An arginine on one helix of a death-on-curing family toxin from Enterococcaceae holds out its positive charge beside a patch of greasy side chains. This protein, part of a type II toxin-antitoxin system, is our target, and our binder is a nanobody. Every structure we discuss is a prediction, and every effect on binding comes from a model's assessment of the interface, with nothing measured.

The target: MIYLTEQQIVAINTMLIRRYSPKEPIELFNQNSLIMAVEQPKQAVFGKEIYPTIYDKAAILLINIVKKHPFANANKRTGFMSAHVFLKVNGYELNADQESSEQLTVKVATFIGDFEVLKSEVAHFFKKYAYLKE

The starting nanobody: QVQLQESGGGLVQPGGSLRLSCAASGTTIRDGWLGWYRQAPGKERELVASILFDVFPIYAESVEGRFTISRDNVKNTLYLQMNSLKPEDTAMYYCRDEFDFSWGQGTQVTVSS

In silico complex, binder last:
């Protein structure tokens, strides 16, 4: 399993701001939130992963960035694209479109309720749209 | 918004080389994530190569060591250098913007005697 680093997620945020909102500041607002987003997909208890599927890992990565706002700007786009990059480097092609990805991130950002419900819904999105390719 | 235009395809003999180009407009490839895909007759599109950030190219196993992805930020153009071409490399080749999931129209590569 290939995981993203803090530096890679910062680079994704920088690229997305330059591309979509170049007048907005590029800065890391909360480093602890970023560290948690990077580390939580890797968590295991007695050698058993808490987030065992790639879809669970992609989901928790997206949710942490979107909900915990490590950056000053572009947290929704950064959350989604970090999950997209994570899937790609692990051999999964994401066959989604811009509208469905935006709808997902808005839903995550505005969600109020049980975390397990949210995680399951986001993991289901990735299971539906991500394909393992040779 | 984003417009991708591939060129450089053609007919080539086995063992030959081609360089594909993908000219981008409506976005800056320096701040982008772009890839080359191909679709052979009767097959689904497959990733050939992808370039992310500054230096992490990803290659399909079938093209590793033969193909090189690169970009020219001044010309706003993505390249695929294809060496040691084989008949199984025959396909329509597409450029894709991975940030907005947009596709180019494709360029045909045919490798045959």

We number each chain sequentially, without an antibody numbering scheme. That arginine is the toxin's Arg19, and at the start it meets the nanobody's Thr27, Asp97 and Asp100. Beside it, the nanobody's Phe99 lies against the toxin's Met15, Leu16 and Met81. Further along, the toxin's Lys88 meets the nanobody's Trp33, Tyr37 and Glu98.

Each design makes replacements in the best nanobody so far, which we call the baseline.

## Design 1: D54P

We begin in the nanobody's CDR2 loop, where Asp54 has no steady contact with the toxin. With proline there, the design ranks better, and D54P enters the baseline.

Pro54 makes no steady contact either, and Glu98 loses a backbone hydrogen bond to the toxin's His84, so the contacts don't explain the gain. Proline restricts the backbone and may steady a useful loop shape.

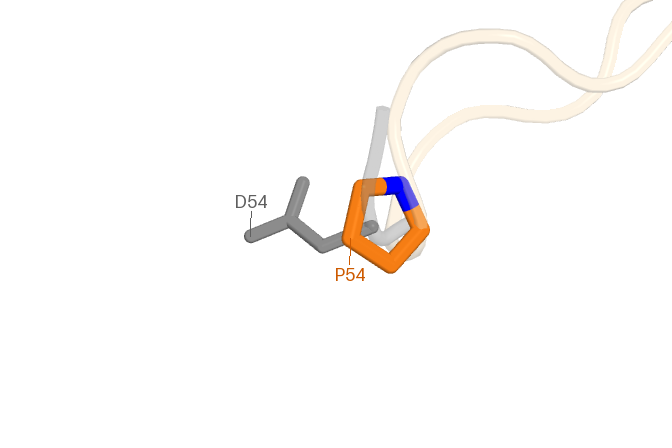
D54P, with the old side chain gray and the new one orange; target residues, blue in these close-ups, are too distant to be drawn here. Here and below, any dashes link polar atoms that lie close in one sampled model; a bond that most other predictions lack is treated as absent in the text.

## Design 2: L52T+R96T

Leu52 in CDR2 rests against the toxin's Met15 and Val85. Arg96 in CDR3 forms a salt bridge with the toxin's Glu93, though it also sits near the positive Lys88. Turning both into threonine is computed to be strongly unfavorable.

The model cannot place this nanobody reliably. Lost hydrophobic contact or the lost charge pair could be responsible, and we can't separate them.

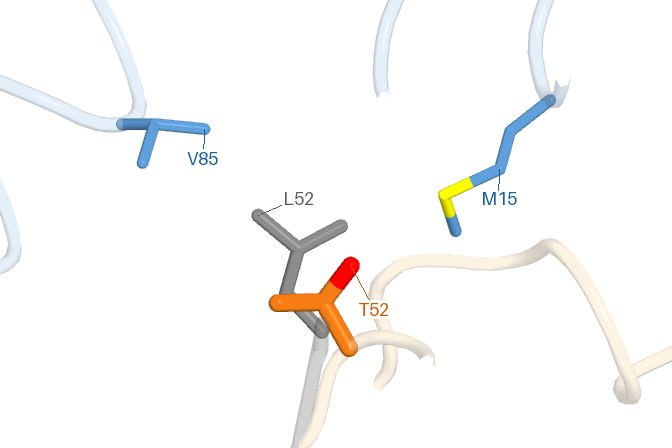
L52T, superimposed on the baseline pose, with target Met15 and Val85.

## Design 3: F101Y

Phe101 in CDR3 lies among the toxin's Phe80, His84, Ala96 and Asp97. Tyrosine adds just a hydroxyl, and the design ranks far worse.

The new ring only grazes the toxin's His84, Leu94 and Ala96, while Trp33 and Leu52 pick up contacts with the toxin's Met81 and Ile12. In this baseline, the hydroxyl seems hard to accommodate without unseating the ring.

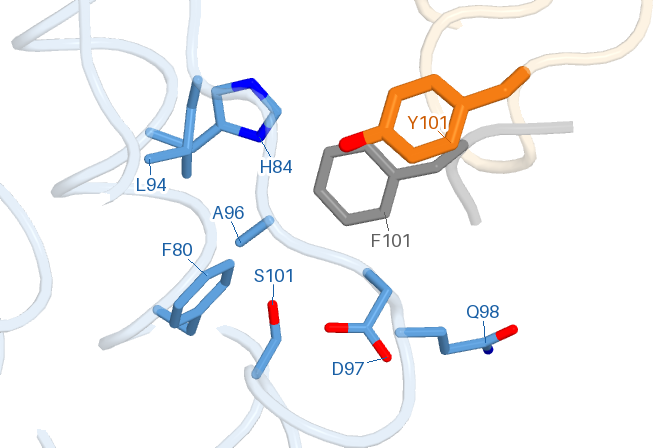
F101Y with target Phe80, His84, Leu94, Ala96, Asp97, Gln98 and Ser101.

## Design 4: L52Y

Now we change Leu52 alone, putting tyrosine against the toxin's Met15 and Val85. The computed effect is very unfavorable.

No dependable pose emerges. Together with the threonine design, this suggests a hydrophobic spot that suits leucine's size and shape.

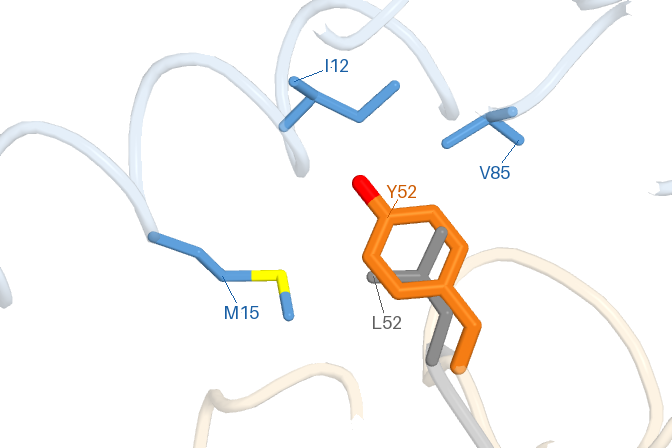
L52Y with target Ile12, Met15 and Val85.

## Design 5: G32E+D97W+F99I

Gly32 in CDR1 brushes the toxin's Met15 and Arg19. In CDR3, Asp97 pairs with that arginine, and Phe99 touches the toxin's Met15, Leu16, Arg19 and Met81. The triple replacement ranks far below the baseline.

Its placement is uncertain. We have added bulk at a glycine, removed a salt-bridge partner and shrunk a hydrophobic side chain, and any of these might do the harm.

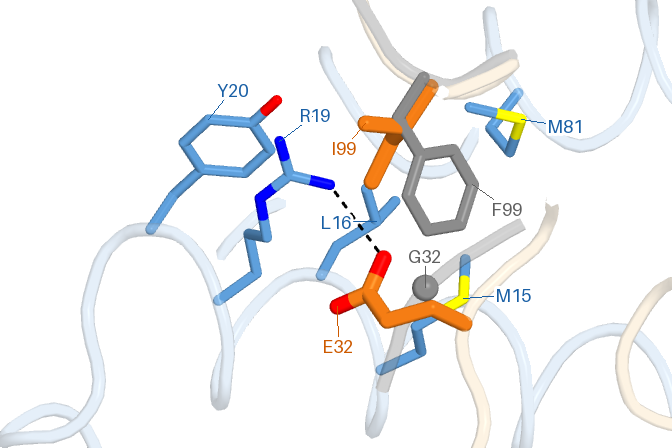
F99I and G32E with target Met15, Leu16, Arg19, Tyr20 and Met81.

## Design 6: T27D

Thr27 in CDR1 hydrogen-bonds to the toxin's Arg19. Here it becomes a negatively charged aspartate, and the change is computed to be unfavorable.

Asp27 forms no salt bridge, or any other steady contact. An opposite charge helps only if the geometry lets it pair, and this position apparently doesn't offer that.

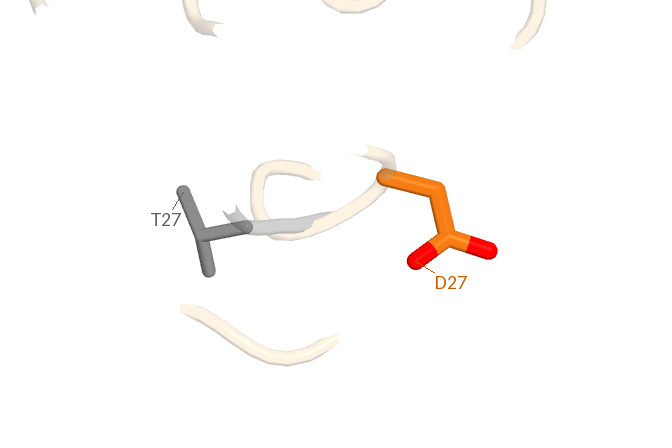
T27D, with the old binder superimposed on the new pose and no target residue near enough to draw.

## Design 7: W33F

Trp33 in CDR1 spans the toxin's His84, Val85 and Lys88. With phenylalanine in its place, the nanobody ranks worse.

Phe33 keeps the toxin's Val85 and Lys88 but loses His84. Leu47 and Leu52 gain contacts with the toxin's Lys88 and Ile12, evidently without compensating. Tryptophan's broader ring probably covers this helix better.

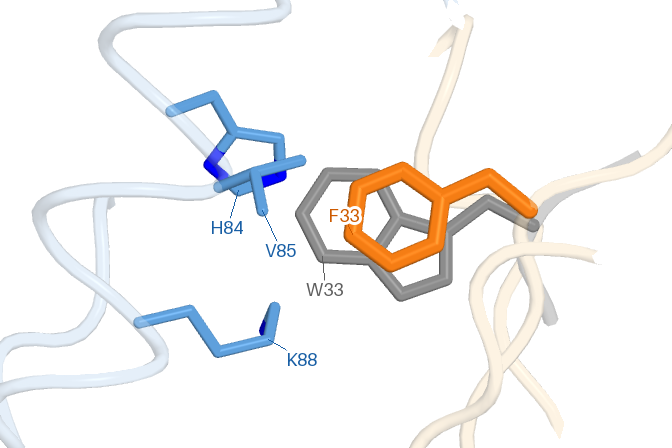
W33F with target His84, Val85 and Lys88.

## Design 8: I58V+F101P

Ile58 in CDR2 leans on the toxin's Lys88 and Val89, and Phe101 sits by the toxin's Phe80, His84, Ala96 and Asp97. Valine and proline at these positions are computed to be highly unfavorable.

The model settles on no trustworthy arrangement. Proline removes an aromatic ring and constrains CDR3, which makes it the likelier cause, although the pair doesn't isolate it.

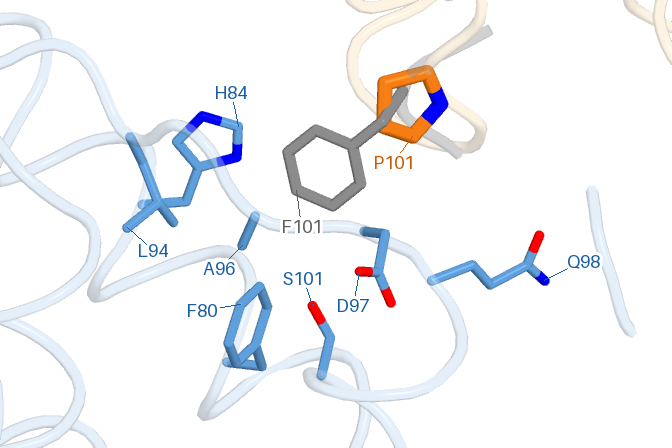
F101P, superimposed on the baseline pose, with target Phe80, His84, Leu94, Ala96, Asp97, Gln98 and Ser101.

## Design 9: F53R+F101L

Phe53 in CDR2, which touches the toxin's Gln8 in this baseline, becomes arginine. Phe101, beside the toxin's Phe80 and His84, becomes leucine. This design ranks worse.

Arg53 only skims the toxin's Met15, and Leu101 has faint contact with the toxin's Ala96 and Gln98. Asp31 gains contact with the toxin's Met15, but neither new side chain seems to fill the place of the ring it replaces.

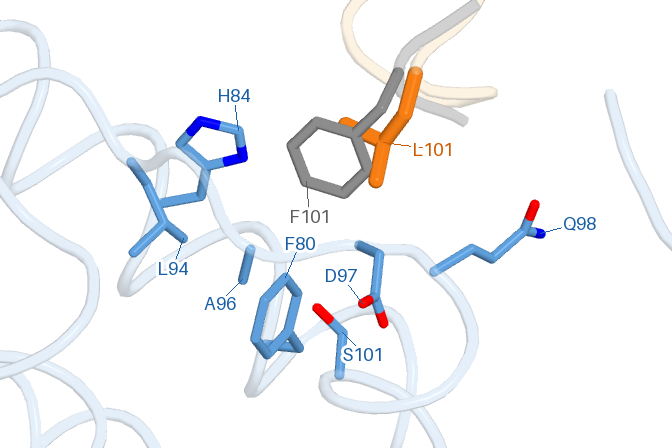
F101L with target Phe80, His84, Leu94, Ala96, Asp97, Gln98 and Ser101.

## Design 10: F101L

Here is the leucine by itself, replacing the ring that meets the toxin's Phe80, His84, Ala96 and Asp97. It ranks far worse than the baseline.

No reliable pose is found, so this replacement is enough to do damage. Hydrophobicity without a flat ring appears insufficient here. The contacts don't explain why the drop is milder with F53R present.

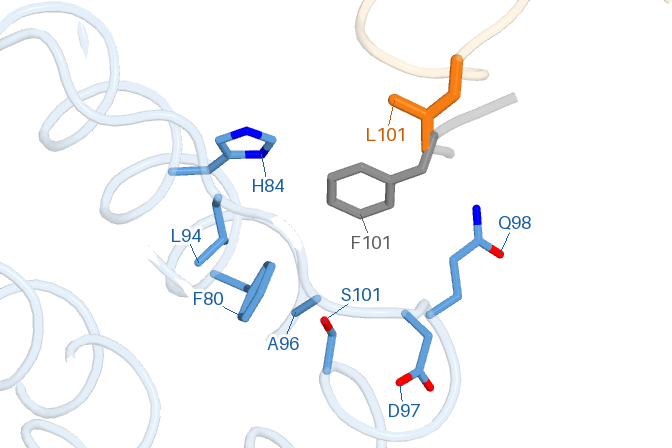
F101L alone, with target Phe80, His84, Leu94, Ala96, Asp97, Gln98 and Ser101.

## Design 11: R30Y

Arg30 in CDR1 makes only glancing contact with the toxin's Met15. Exchanging it for tyrosine is computed to be unfavorable.

Tyr30 just reaches the toxin's Arg18, and Glu98 gains contact with the toxin's Lys88. The ring finds little to rest on, but these contacts offer no clear reason for the loss.

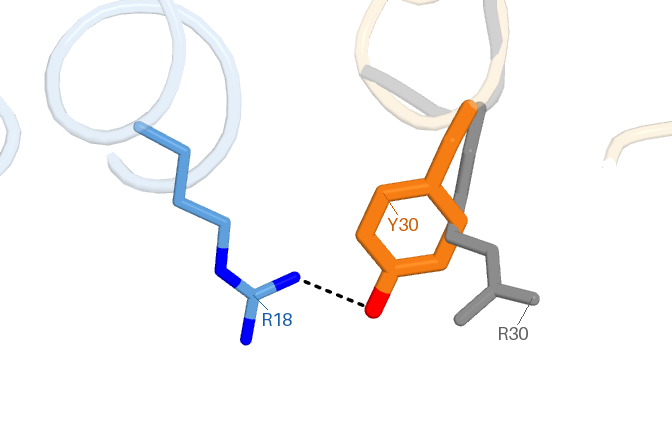
R30Y with target Arg18.

## Design 12: G32Y+D97E

Gly32, lightly touching the toxin's Met15 and Arg19, becomes tyrosine. Asp97, a salt-bridge partner of that arginine, lengthens to glutamate. Together they rank much worse.

Both new side chains press against the toxin's Arg19, and the salt bridge survives, but Phe101 loses the toxin's Phe80. Extra bulk around the arginine may shift the nanobody at a cost elsewhere.

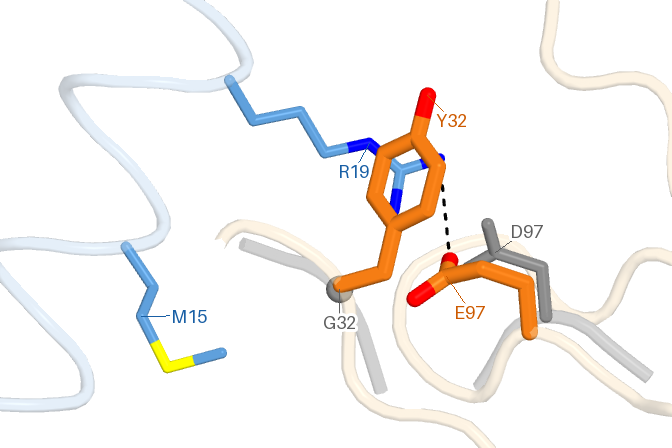
D97E and G32Y with target Met15 and Arg19.

## Design 13: T27A+F56L

Thr27, hydrogen-bonded to the toxin's Arg19, becomes alanine. Phe56 in CDR2, with no steady toxin contact, becomes leucine. The pair is computed to be favorable, and both join D54P in the baseline.

Ala27 nestles against the toxin's Arg19, and Leu56 brushes the toxin's Gln8. CDR3 also resettles. Phe99, through its backbone, and Asp100 now hydrogen-bond to the toxin's Tyr20, and Glu98 meets the toxin's His84. Meanwhile Phe99 leaves the toxin's Arg19, and Phe101 leaves His84. The new hydrogen bonds may account for the gain, but we can't credit either replacement alone.

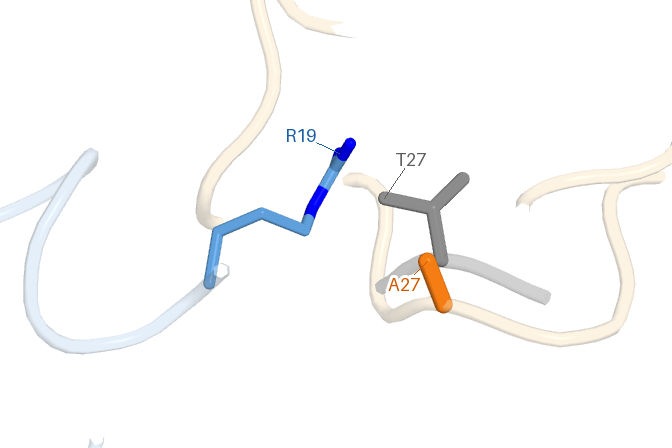
T27A with target Arg19.

## Design 14: A27T+F53L

Ala27, against the toxin's Arg19, returns to threonine. Phe53, now touching the toxin's Gln8 and Ile12, becomes leucine. The result ranks far worse.

Thr27 regains its hydrogen bond, and Leu53 only grazes the toxin's Ala11 and Met15. Phe99 returns to the toxin's Arg19, while CDR3 loses its bonds to the toxin's Tyr20 and Glu98 loses His84. Undoing that arrangement may be the cost, though the missing ring could matter too.

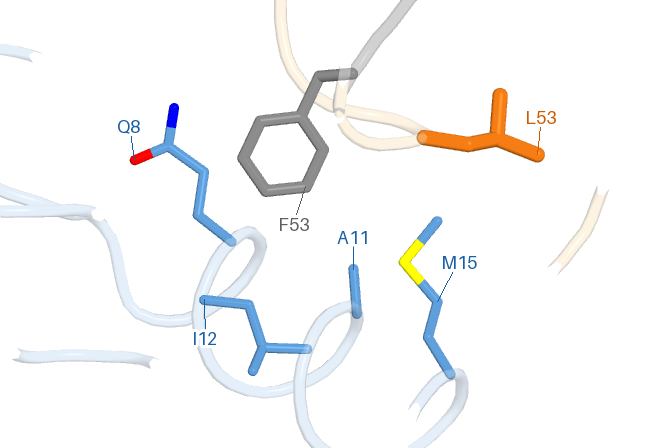
F53L with target Gln8, Ala11, Ile12 and Met15.

## Design 15: S50G

Ser50 in CDR2 has just a light contact with the toxin's Lys88. Removing its side chain is computed to be markedly unfavorable.

Gly50 has no steady contact. Phe101 regains the toxin's His84 as Glu98 loses it, and the hydrogen bonds to the toxin's Tyr20 vanish again, this time with Ala27 still present. Serine may support the shape of the binding surface, which a flexible glycine could loosen.

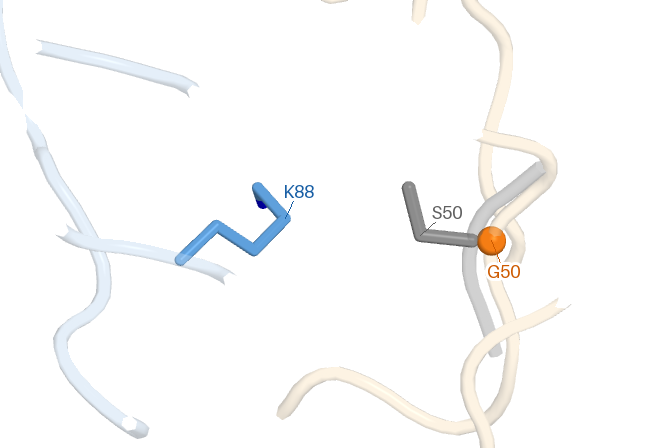
S50G with target Lys88.

## Design 16: I58V+E98D+F101Y

Ile58 touches the toxin's Lys88 and Val89. Glu98 rests on the toxin's His84 and pairs with Lys88, close to the like-charged Glu93. Phe101 now lies along the toxin's Met81, Ala96, Asp97 and Gln98. With all three replaced, the design ranks better and becomes the baseline.

Val58 keeps the toxin's Val89, and Asp98 keeps all of glutamate's interactions. Tyr101 holds the toxin's Met81, Asp97 and Gln98, while Val55 gains the toxin's Gln8.

Remember that F101Y alone ranked far worse earlier. The ring's surroundings have since changed, and they, or the shorter side chain at 98, may now accommodate a hydroxyl. We don't know which replacement brings the gain.

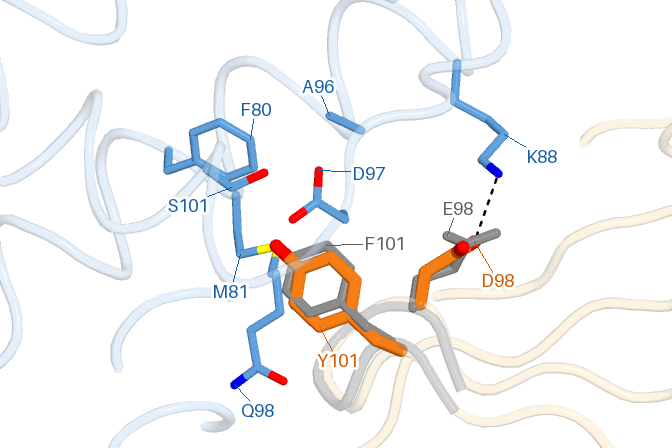
F101Y and E98D with target Phe80, Met81, Lys88, Ala96, Asp97, Gln98 and Ser101.

## Design 17: T28I

Thr28 in CDR1 makes a backbone hydrogen bond to the toxin's Arg19. Isoleucine here is computed to be severely unfavorable.

The pose becomes unreliable. Isoleucine has the same backbone atoms, so the bond alone doesn't explain this. Threonine's smaller, polar side chain may help hold the loop in position.

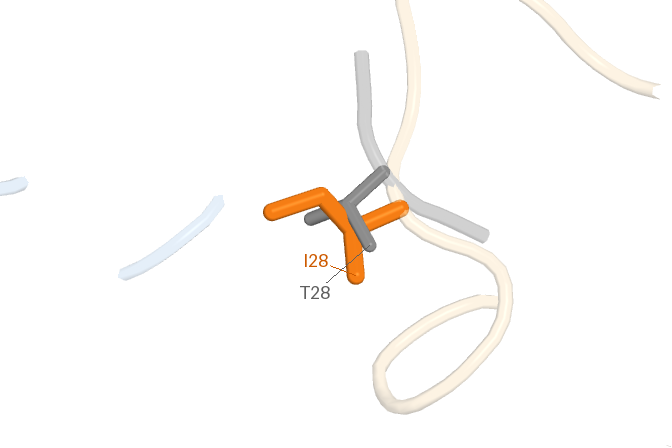
T28I, with no target residue near enough to draw.

## What this target wants

The best nanobody overall is design 16, carrying T27A+D54P+F56L+I58V+E98D+F101Y. It ranks far better than the start, and its interface is predicted with confidence.

Its sequence: QVQLQESGGGLVQPGGSLRLSCAASGATIRDGWLGWYRQAPGKERELVASILFPVLPVYAESVEGRFTISRDNVKNTLYLQMNSLKPEDTAMYYCRDDFDYSWGQGTQVTVSS

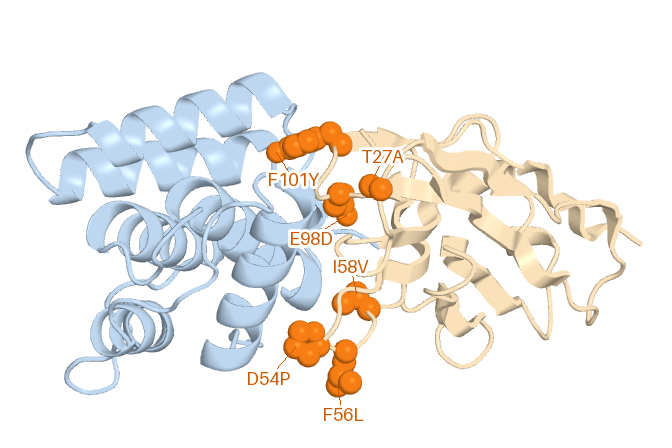
The whole final complex, with the target pale blue, the binder pale orange and the side chains that differ from the start as orange spheres.

Around the toxin's Arg19, the predictions favor compact nanobody residues: Ala27, Thr28, Gly32 and the salt-bridging Asp97. Asp31 pairs with the toxin's Arg18, and hydrogen bonds from Phe99 and Asp100 to the toxin's Tyr20 accompany the best-ranked designs.

Over the toxin's hydrophobic helix faces, they favor well-fitted nonpolar side chains. Leu52 covers the toxin's Ile12, Met15 and Val85, Phe99 its Met15, Leu16 and Met81, and the broad Trp33 its His84, Val85 and Lys88. That lysine takes an acidic partner at nanobody position 98 and a hydrogen bond from Tyr37. Position 101 favors an aromatic ring, with tyrosine succeeding only in the later combination.

Finally, the predictions favor keeping Pro54, Ser50 and Arg30, and probably Phe53, although their direct contacts say little about why. They argue against aspartate at 27, isoleucine at 28, tyrosine at 52, a smaller ring at 33, added bulk at 32 and 97 together, and losing the ring at 101.